The target was the ADP-ribosyl cyclase/cyclic ADP-ribose hydrolase of Arachis, or one domain of it: MASLSSLSVVSESKYDIFVSFRGVDTRRGFLSHLIKALNQKQIEIYVDYKLREGTQISHSLLTAIEESEISLIIFSQDYASSKWCLDELVKIMKCRKEKGQTAIPIFYDVDPSCVRHQRGSYVDALSGHRKTSSAAQLLMLKEALNEAANLSGLHSSNFGSDAALIDEIVKRVLQRLNEKCQGDLQGLVGMYEPITELESLLCKE

The starting design was a 79-residue minibinder: SILNRVIKEHFPEEALIVFLGERRLRRLKAKHRELEKEGKKKKAKKVKKKIKEKEKEVKKDAKDLIKKGRDKILKLKSQ

Modelled complex:
Amino acid sequence: MASLSSLSVVSESKYDIFVSFRGVDTRRGFLSHLIKALNQKQIEIYVDYKLREGTQISHSLLTAIEESEISLIIFSQDYASSKWCLDELVKIMKCRKEKGQTAIPIFYDVDPSCVRHQRGSYVDALSGHRKTSSAAQLLMLKEALNEAANLSGLHSSNFGSDAALIDEIVKRVLQRLNEKCQGDLQGLVGMYEPITELESLLCKE
Amino acid sequence: SILNRVIKEHFPEEALIVFLGERRLRRLKAKHRELEKEGKKKKAKKVKKKIKEKEKEVKKDAKDLIKKGRDKILKLKSQ
Repeated sequence: MASLSSLSVVSESKYDIFVSFRGVDTRRGFLSHLIKALNQKQIEIYVDYKLREGTQISHSLLTAIEESEISLIIFSQDYASSKWCLDELVKIMKCRKEKGQTAIPIFYDVDPSCVRHQRGSYVDALSGHRKTSSAAQLLMLKEALNEAANLSGLHSSNFGSDAALIDEIVKRVLQRLNEKCQGDLQGLVGMYEPITELESLLCKE
Repeated sequence: SILNRVIKEHFPEEALIVFLGERRLRRLKAKHRELEKEGKKKKAKKVKKKIKEKEKEVKKDAKDLIKKGRDKILKLKSQ
């Protein structure tokens, strides 16, 4: 019987999903329900709640982005006010371009055009970062926002509830994971059902 | 195999969920090995417990999927 993968010992991803989000906008309800729904489908998630400012988590954070199959980017009103979130976004978009990772933007009560063109709270946030960022760094942030907002994503206003939005996010994630994981079903069956069961089924023809 | 074909055609999401559970289990086992190498015995013991729990979950999900596939084969043969 063939194994699930003879290469599973080599460089397997550590997470199915990395979630980039702004806690002040999402933590109390939407994020917790989304995480629960994804976990119920056996989807392994990396979430950094950023509870310890100034920790060494930034290195493990970058590794988590690199070692995830999919990045979910939850664009909310205050997302761009966090330089940390914007640095995550730049890394996500780099991994997408260089490693073929999937990125899915979720526009949570924010207009995609505001993200795409950096308007409203997004232009205000970028203005606030000018004292700590070079012109080249600001250009990278703007390009990452524009590129991410042009990706196929989901907009909360198209759904009647957070629950409906979450159901569609889970559906989209499962579809993309299915595309990445096709075809190793025979190893799964052989692991959990003896060959004699398979032969018995064939004889009942 | 006939069972594999039926499962792939009729229960693709359930098959994916079993596969994702197996991958999660492999990741836990790798984490346990690293914690053992680092001498972090308390953390390794906690991960070992998670491994045992996940093995039961994945085994149950796999058995349920196989049953669905076998029931589908029988239904198709009765047509």

The binder's second helix lay across the site, meeting target Leu174, Leu177 and Cys181, the neighbouring Lys41 and Gln42, and an acidic patch formed by Glu12, Asp16, Glu44 and Glu69. Its third helix reached target Tyr192 and Glu197. Every structure and binding outcome described here was computed rather than measured.

In trial 1, the binder with Arg70Gly was predicted to be comparable to the starting design, which was retained. The third-helix arginine had formed a salt bridge with target Glu197, whereas glycine made no lasting contact. Binder Ile66 also left target Tyr192, but new contacts with target Ile195, Glu199 and Leu202 may have compensated.

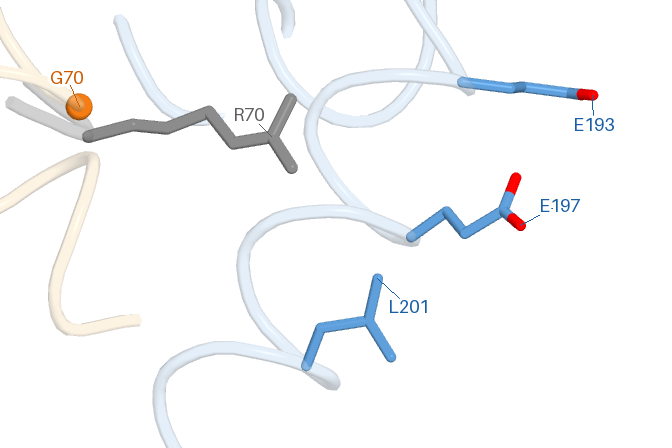
Arg70Gly is shown near target Glu193, Glu197 and Leu201, with the old side chain gray, the new one orange and target residues blue. In every panel, a dashed line is a polar contact in that particular model; a bond that most other predictions lack is treated as absent in the text.

In trial 2, the Phe19Val swap boosted predicted binding and gave a new best design so far. In the second helix, phenylalanine had rested against target Cys181. Valine also met Asp184, Leu185 and Leu188, while binder Arg26 gained a salt bridge with target Asp184. The compact, branched side chain probably let the helices settle closer.

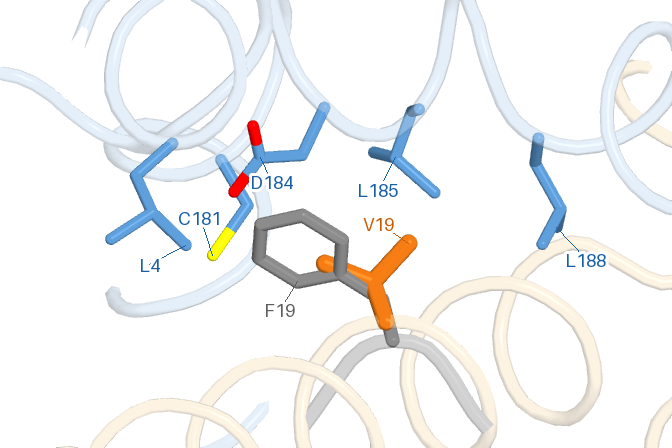
Phe19Val is shown with target Cys181, Asp184, Leu185 and Leu188.

When trial 3 introduced Leu16Phe, Arg23Ile and Ile66Arg, the computed verdict was severe impairment. Binder Leu16 had touched the target helix from Leu174 to Cys181, Arg23 had paired with target Glu69, and Ile66 had lain against target Tyr192 and Thr196. The variant could not be placed reliably, and no single swap could be blamed.

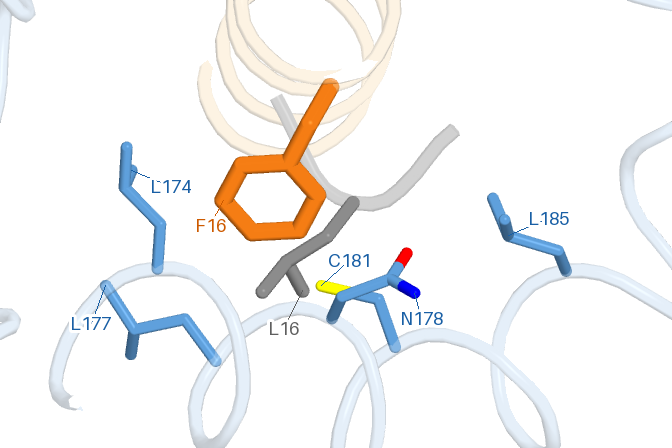
Leu16Phe is shown with target Leu174, Leu177, Asn178 and Cys181.

The Leu16Lys variant of trial 4 was predicted to bind far worse than the best design so far. Leucine had nestled among target Leu174, Leu177, Asn178 and Cys181; with lysine, no dependable binding arrangement emerged. The likely cost was burying a charge against a largely nonpolar surface.

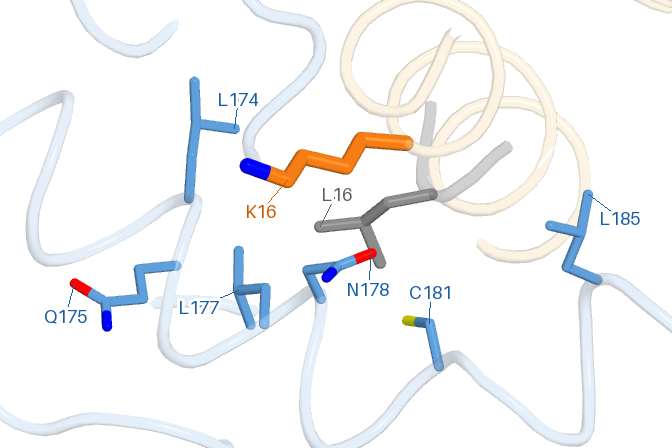
Leu16Lys is shown beside target Leu174, Leu177, Asn178 and Cys181.

In trial 5, the binder with Leu20Ser was a much weaker candidate in the prediction. One helical turn beyond position 16, this leucine had spanned target Gln42 and Leu177. Serine left the binder's placement uncertain, perhaps because it was too short to engage either.

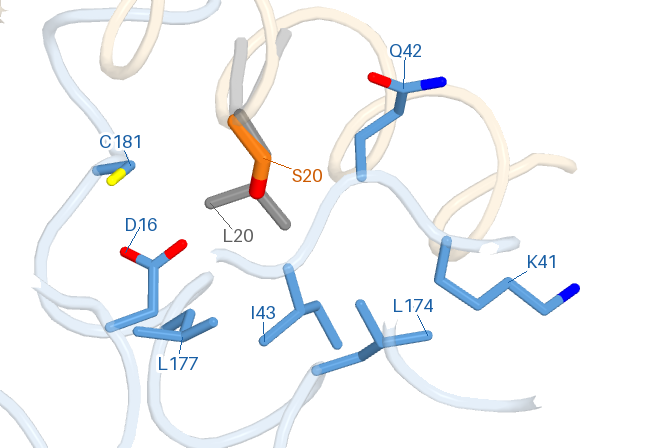
Leu20Ser is shown with target Lys41, Gln42 and Leu177.

In trial 6, the Leu20Asn swap hardly altered predicted binding, and leucine stayed. Asparagine gave up target Leu177 but kept Gln42 and hydrogen-bonded to the backbone of Lys41, although binder Leu16 and Arg23 lost some contacts. Set beside serine, this suggested that a polar residue could serve here if it had roughly leucine's reach and found a partner.

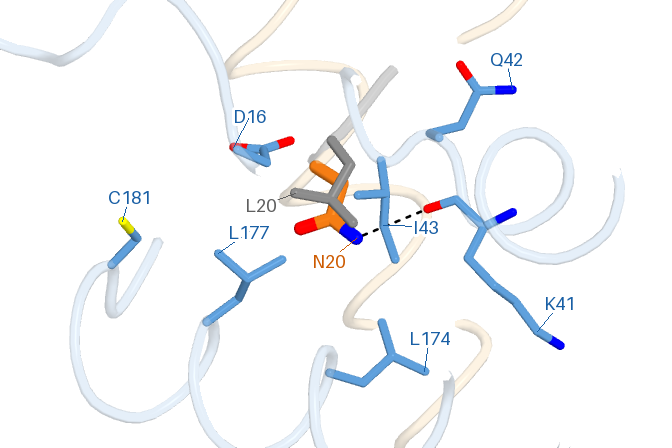
Leu20Asn is shown beside target Lys41, Gln42 and Leu177.

With Asp61Met introduced in trial 7, the computed verdict was improvement, and the swap joined Val19 in the best design so far. The third-helix aspartate had only grazed target Gln42, whereas methionine packed against it. A longer, uncharged side chain probably covered the glutamine better, even though binder Leu16 lost touch with target Leu177.

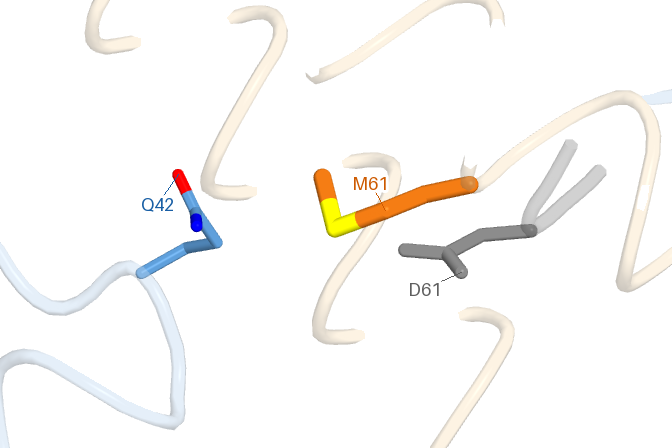
Asp61Met is shown with target Gln42.

The Lys54His variant of trial 8 was expected to bind about equally well and was not kept. The third-helix lysine had hydrogen-bonded to target Gln42, which histidine scarcely reached. Rearranged salt bridges may have offset the loss: binder Arg23 gained target Asp16, and binder Arg24 replaced Arg27 as the partner of target Glu44.

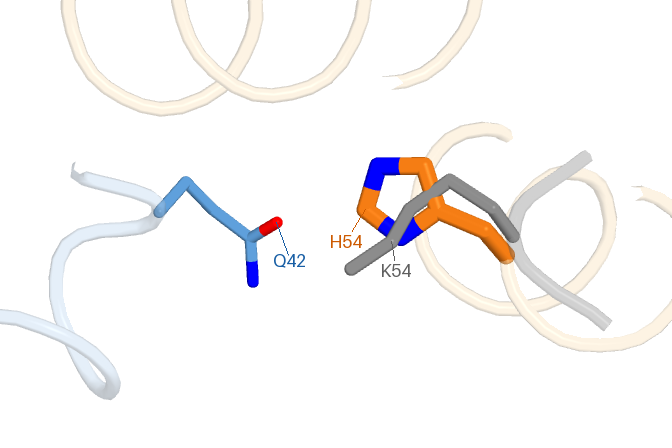
Lys54His is shown with target Gln42.

In trial 9, the binder with Glu57Leu was modelled as comparable to the best design so far, so glutamate remained. Its hydrogen bond to target Gln42 gave way to a glancing contact, and binder Glu22 stopped packing against target Tyr192. Like that of Lys54, this third-helix hydrogen bond appeared individually dispensable.

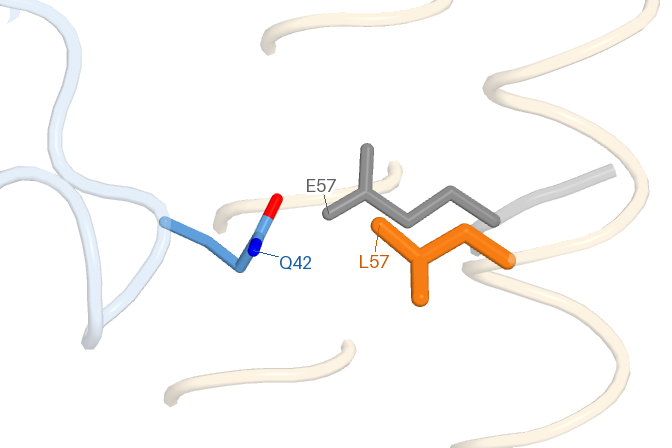
Glu57Leu is shown with target Gln42.

In trial 10, the Lys77Tyr swap left predicted binding about the same and was set aside. Neither residue, near the end of the third helix, held a steady contact with the target, so the aromatic ring apparently had nothing to add.

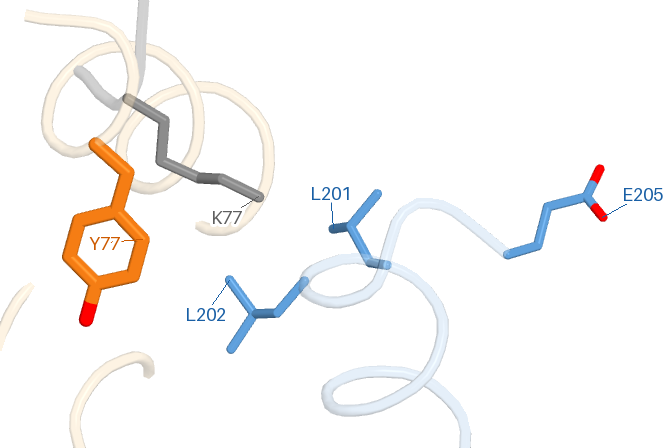
Lys77Tyr is shown with target Leu201, Leu202 and Glu205.

When trial 11 introduced Ile17Phe, Glu22Leu and Arg24Val, the prediction was a large impairment. Phe17 kept target Lys41 but traded packing against Gln42 for a backbone hydrogen bond. Leu22, unable to repeat glutamate's hydrogen bond to target Tyr192, met target Leu4 instead, and Val24 kept target Glu44 but not Gln42. Binder Glu13 also lost target Lys41 and Leu174. The second helix may have been unsettled, but the swaps' separate effects remained unknown.

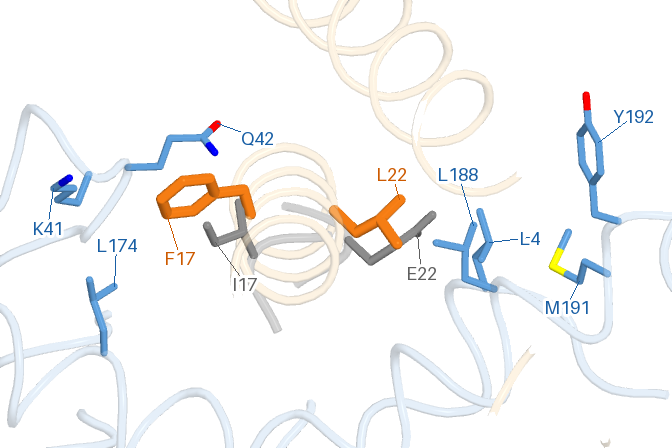
Ile17Phe and Glu22Leu are shown with target Leu4, Lys41, Gln42 and Tyr192.

The Arg27Ser variant of trial 12 was predicted to bind far worse. This second-helix arginine had hydrogen-bonded to the backbone of target Ser13, Lys14 and Tyr15 and formed salt bridges with Asp16 and Glu44. Serine held none of these, and binder Arg23 and Arg26 lost salt bridges too. Arginine's long reach and charged, hydrogen-donating tip seemed well matched to this acidic pocket.

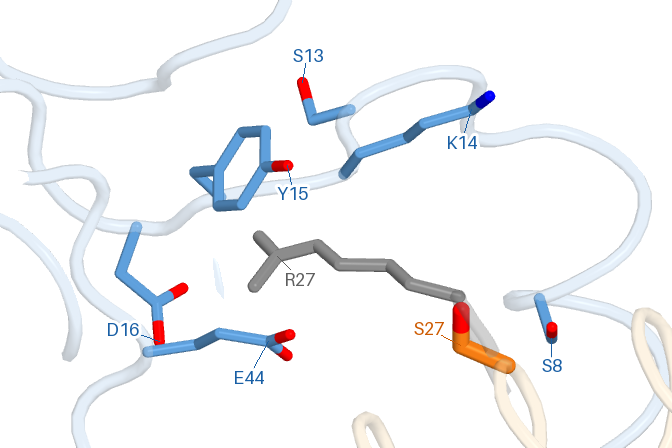
Arg27Ser is shown with target Ser13, Lys14, Tyr15, Asp16 and Glu44.

In trial 13, the binder with Ile66Arg was computed to be on a par with the best design so far and was not adopted. Isoleucine had leaned on target Tyr192, while arginine merely brushed Tyr192 and Glu193. Some second-helix contacts also disappeared, so the contacts did not explain the tolerance. The result pointed to Leu16Phe, Arg23Ile or the combination as the trouble in trial 3.

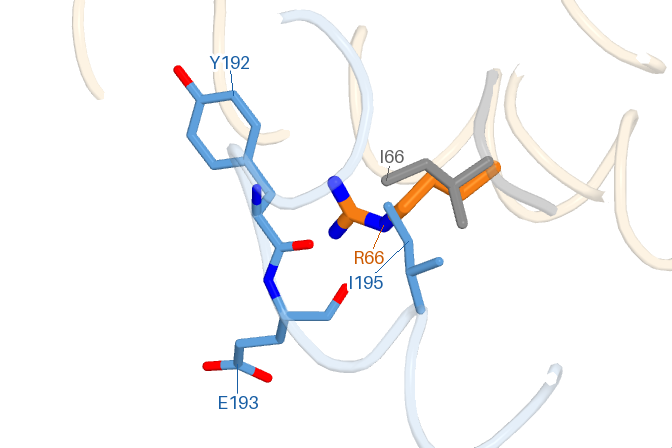
Ile66Arg is shown with target Tyr192, Glu193 and Ile195.

In trial 14, the Arg27Val swap sharply impaired predicted binding. Valine touched target Glu12 in place of arginine's whole polar network, and binder Arg23 lost its salt bridge with target Glu69. A short nonpolar side chain was apparently no more able to stand in for arginine than a short polar one.

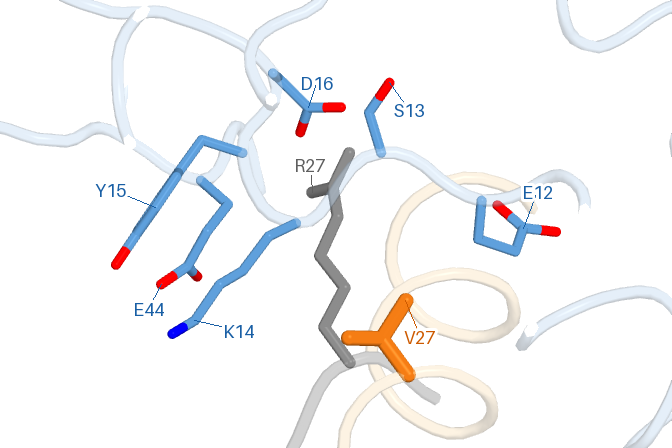
Arg27Val is shown with target Glu12 through Asp16 and Glu44.

With Arg24Ala introduced in trial 15, the computed verdict was little change, and arginine stayed. It had lain against target Gln42 and Glu44, and alanine still reached Glu44. The charge at position 24 therefore seemed unnecessary, making its removal alone an unlikely explanation for trial 11.

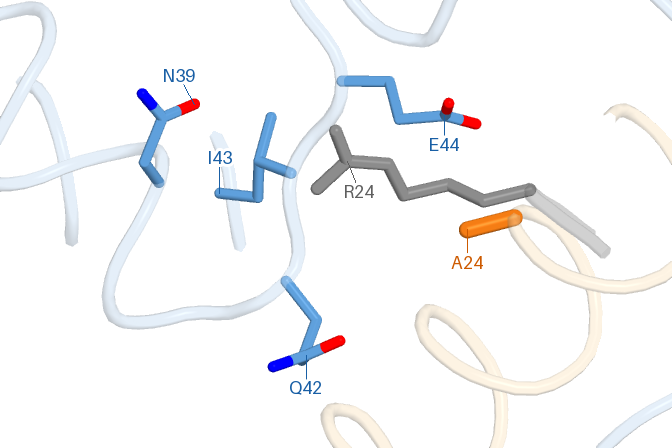
Arg24Ala is shown with target Asn39, Gln42, Ile43 and Glu44.

The variant of trial 16, carrying Arg24Gln, Arg27Ala and Glu57Asp, was expected to bind far worse. Gln24 gained hydrogen bonds to target Glu44 and the Gln42 backbone, but the shorter Asp57 lost target Gln42, and Ala27 made no stable contact. Removal of Arg27 was the likeliest cause, given the serine and valine results, though alanine was not tried there alone.

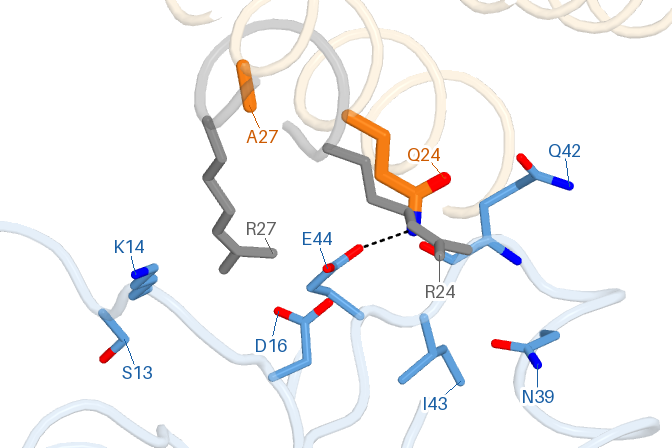
Arg27Ala and Arg24Gln are shown with target Ser13, Asp16, Gln42 and Glu44.

In trial 17, the binder with Val18Tyr was comparable in predicted binding, and valine remained. The second-helix valine had touched target Leu188, and tyrosine extended to Met191 as well. Binder Lys8 also gained target Leu188, but binder Glu22 lost its hold on target Tyr192, so gains and losses may have cancelled.

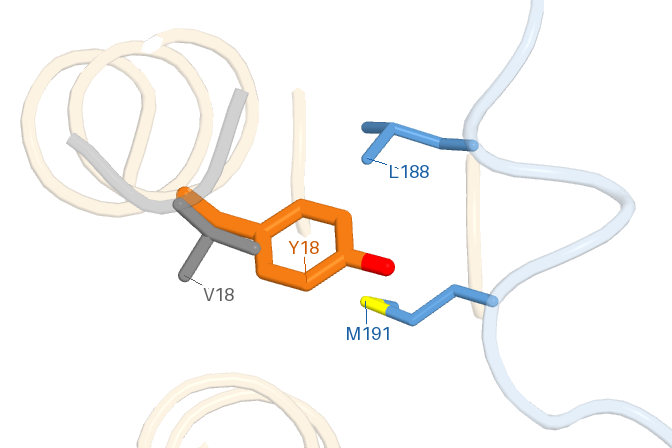
Val18Tyr is shown with target Leu188 and Met191.

In trial 18, the Lys8Gln, Gly21Ala and Arg24Met swaps together boosted predicted binding and were kept. In the first helix, Lys8 had skimmed target Gln186, whereas glutamine hydrogen-bonded to the backbone of target Leu185. Ala21 set a methyl group against target Gln42, which glycine had hardly reached, and may also have steadied the second helix. Met24 preserved arginine's packing against target Gln42 and Glu44. No swap could be credited separately.

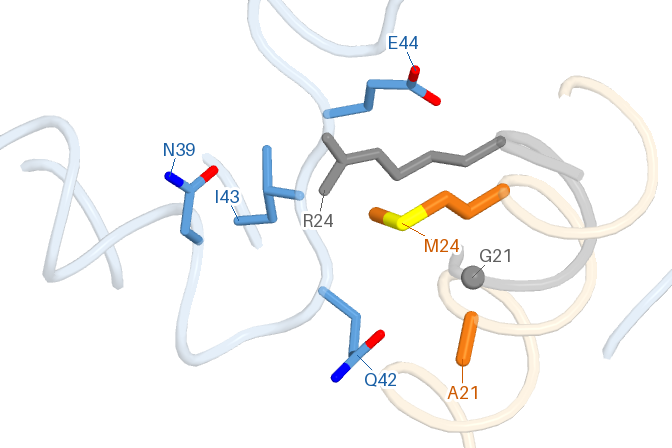
Arg24Met and Gly21Ala are shown with target Asn39, Gln42, Ile43 and Glu44.

The best design overall thus carried Lys8Gln, Phe19Val, Gly21Ala, Arg24Met and Asp61Met. It had a confidently modelled interface and was predicted to bind far better than the starting design.

Its sequence was: SILNRVIQEHFPEEALIVVLAERMLRRLKAKHRELEKEGKKKKAKKVKKKIKEKEKEVKKMAKDLIKKGRDKILKLKSQ

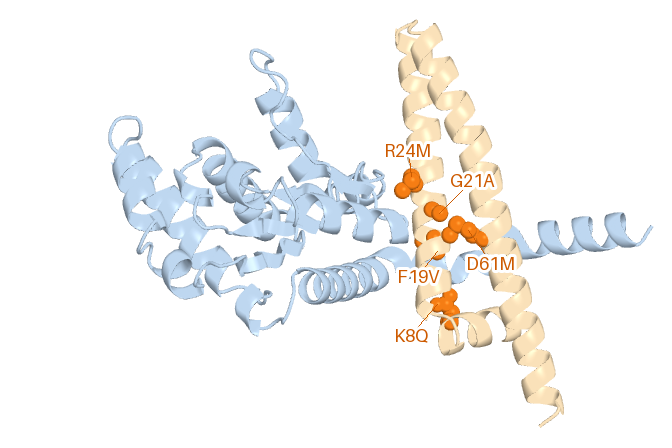
The whole final complex is shown with the target pale blue, the binder pale orange and the side chains that differ from the start as orange spheres.

For this target, the predictions favored an interface carried by the binder's second helix: arginine at 27 for the acidic pocket, leucine at 16 against the nonpolar target helix, compact valine at 19, and leucine or the similarly sized asparagine at 20. They also favored uncharged packing around target Gln42, from methionine at 61 and possibly from Ala21 and Met24, which were tried only together with Gln8. Binder positions 18, 24, 54, 57, 66, 70 and 77 each tolerated a single swap without clear gain. The choices to avoid were a short side chain at 27, lysine at 16, serine at 20 and, less severely, bulky phenylalanine at 19.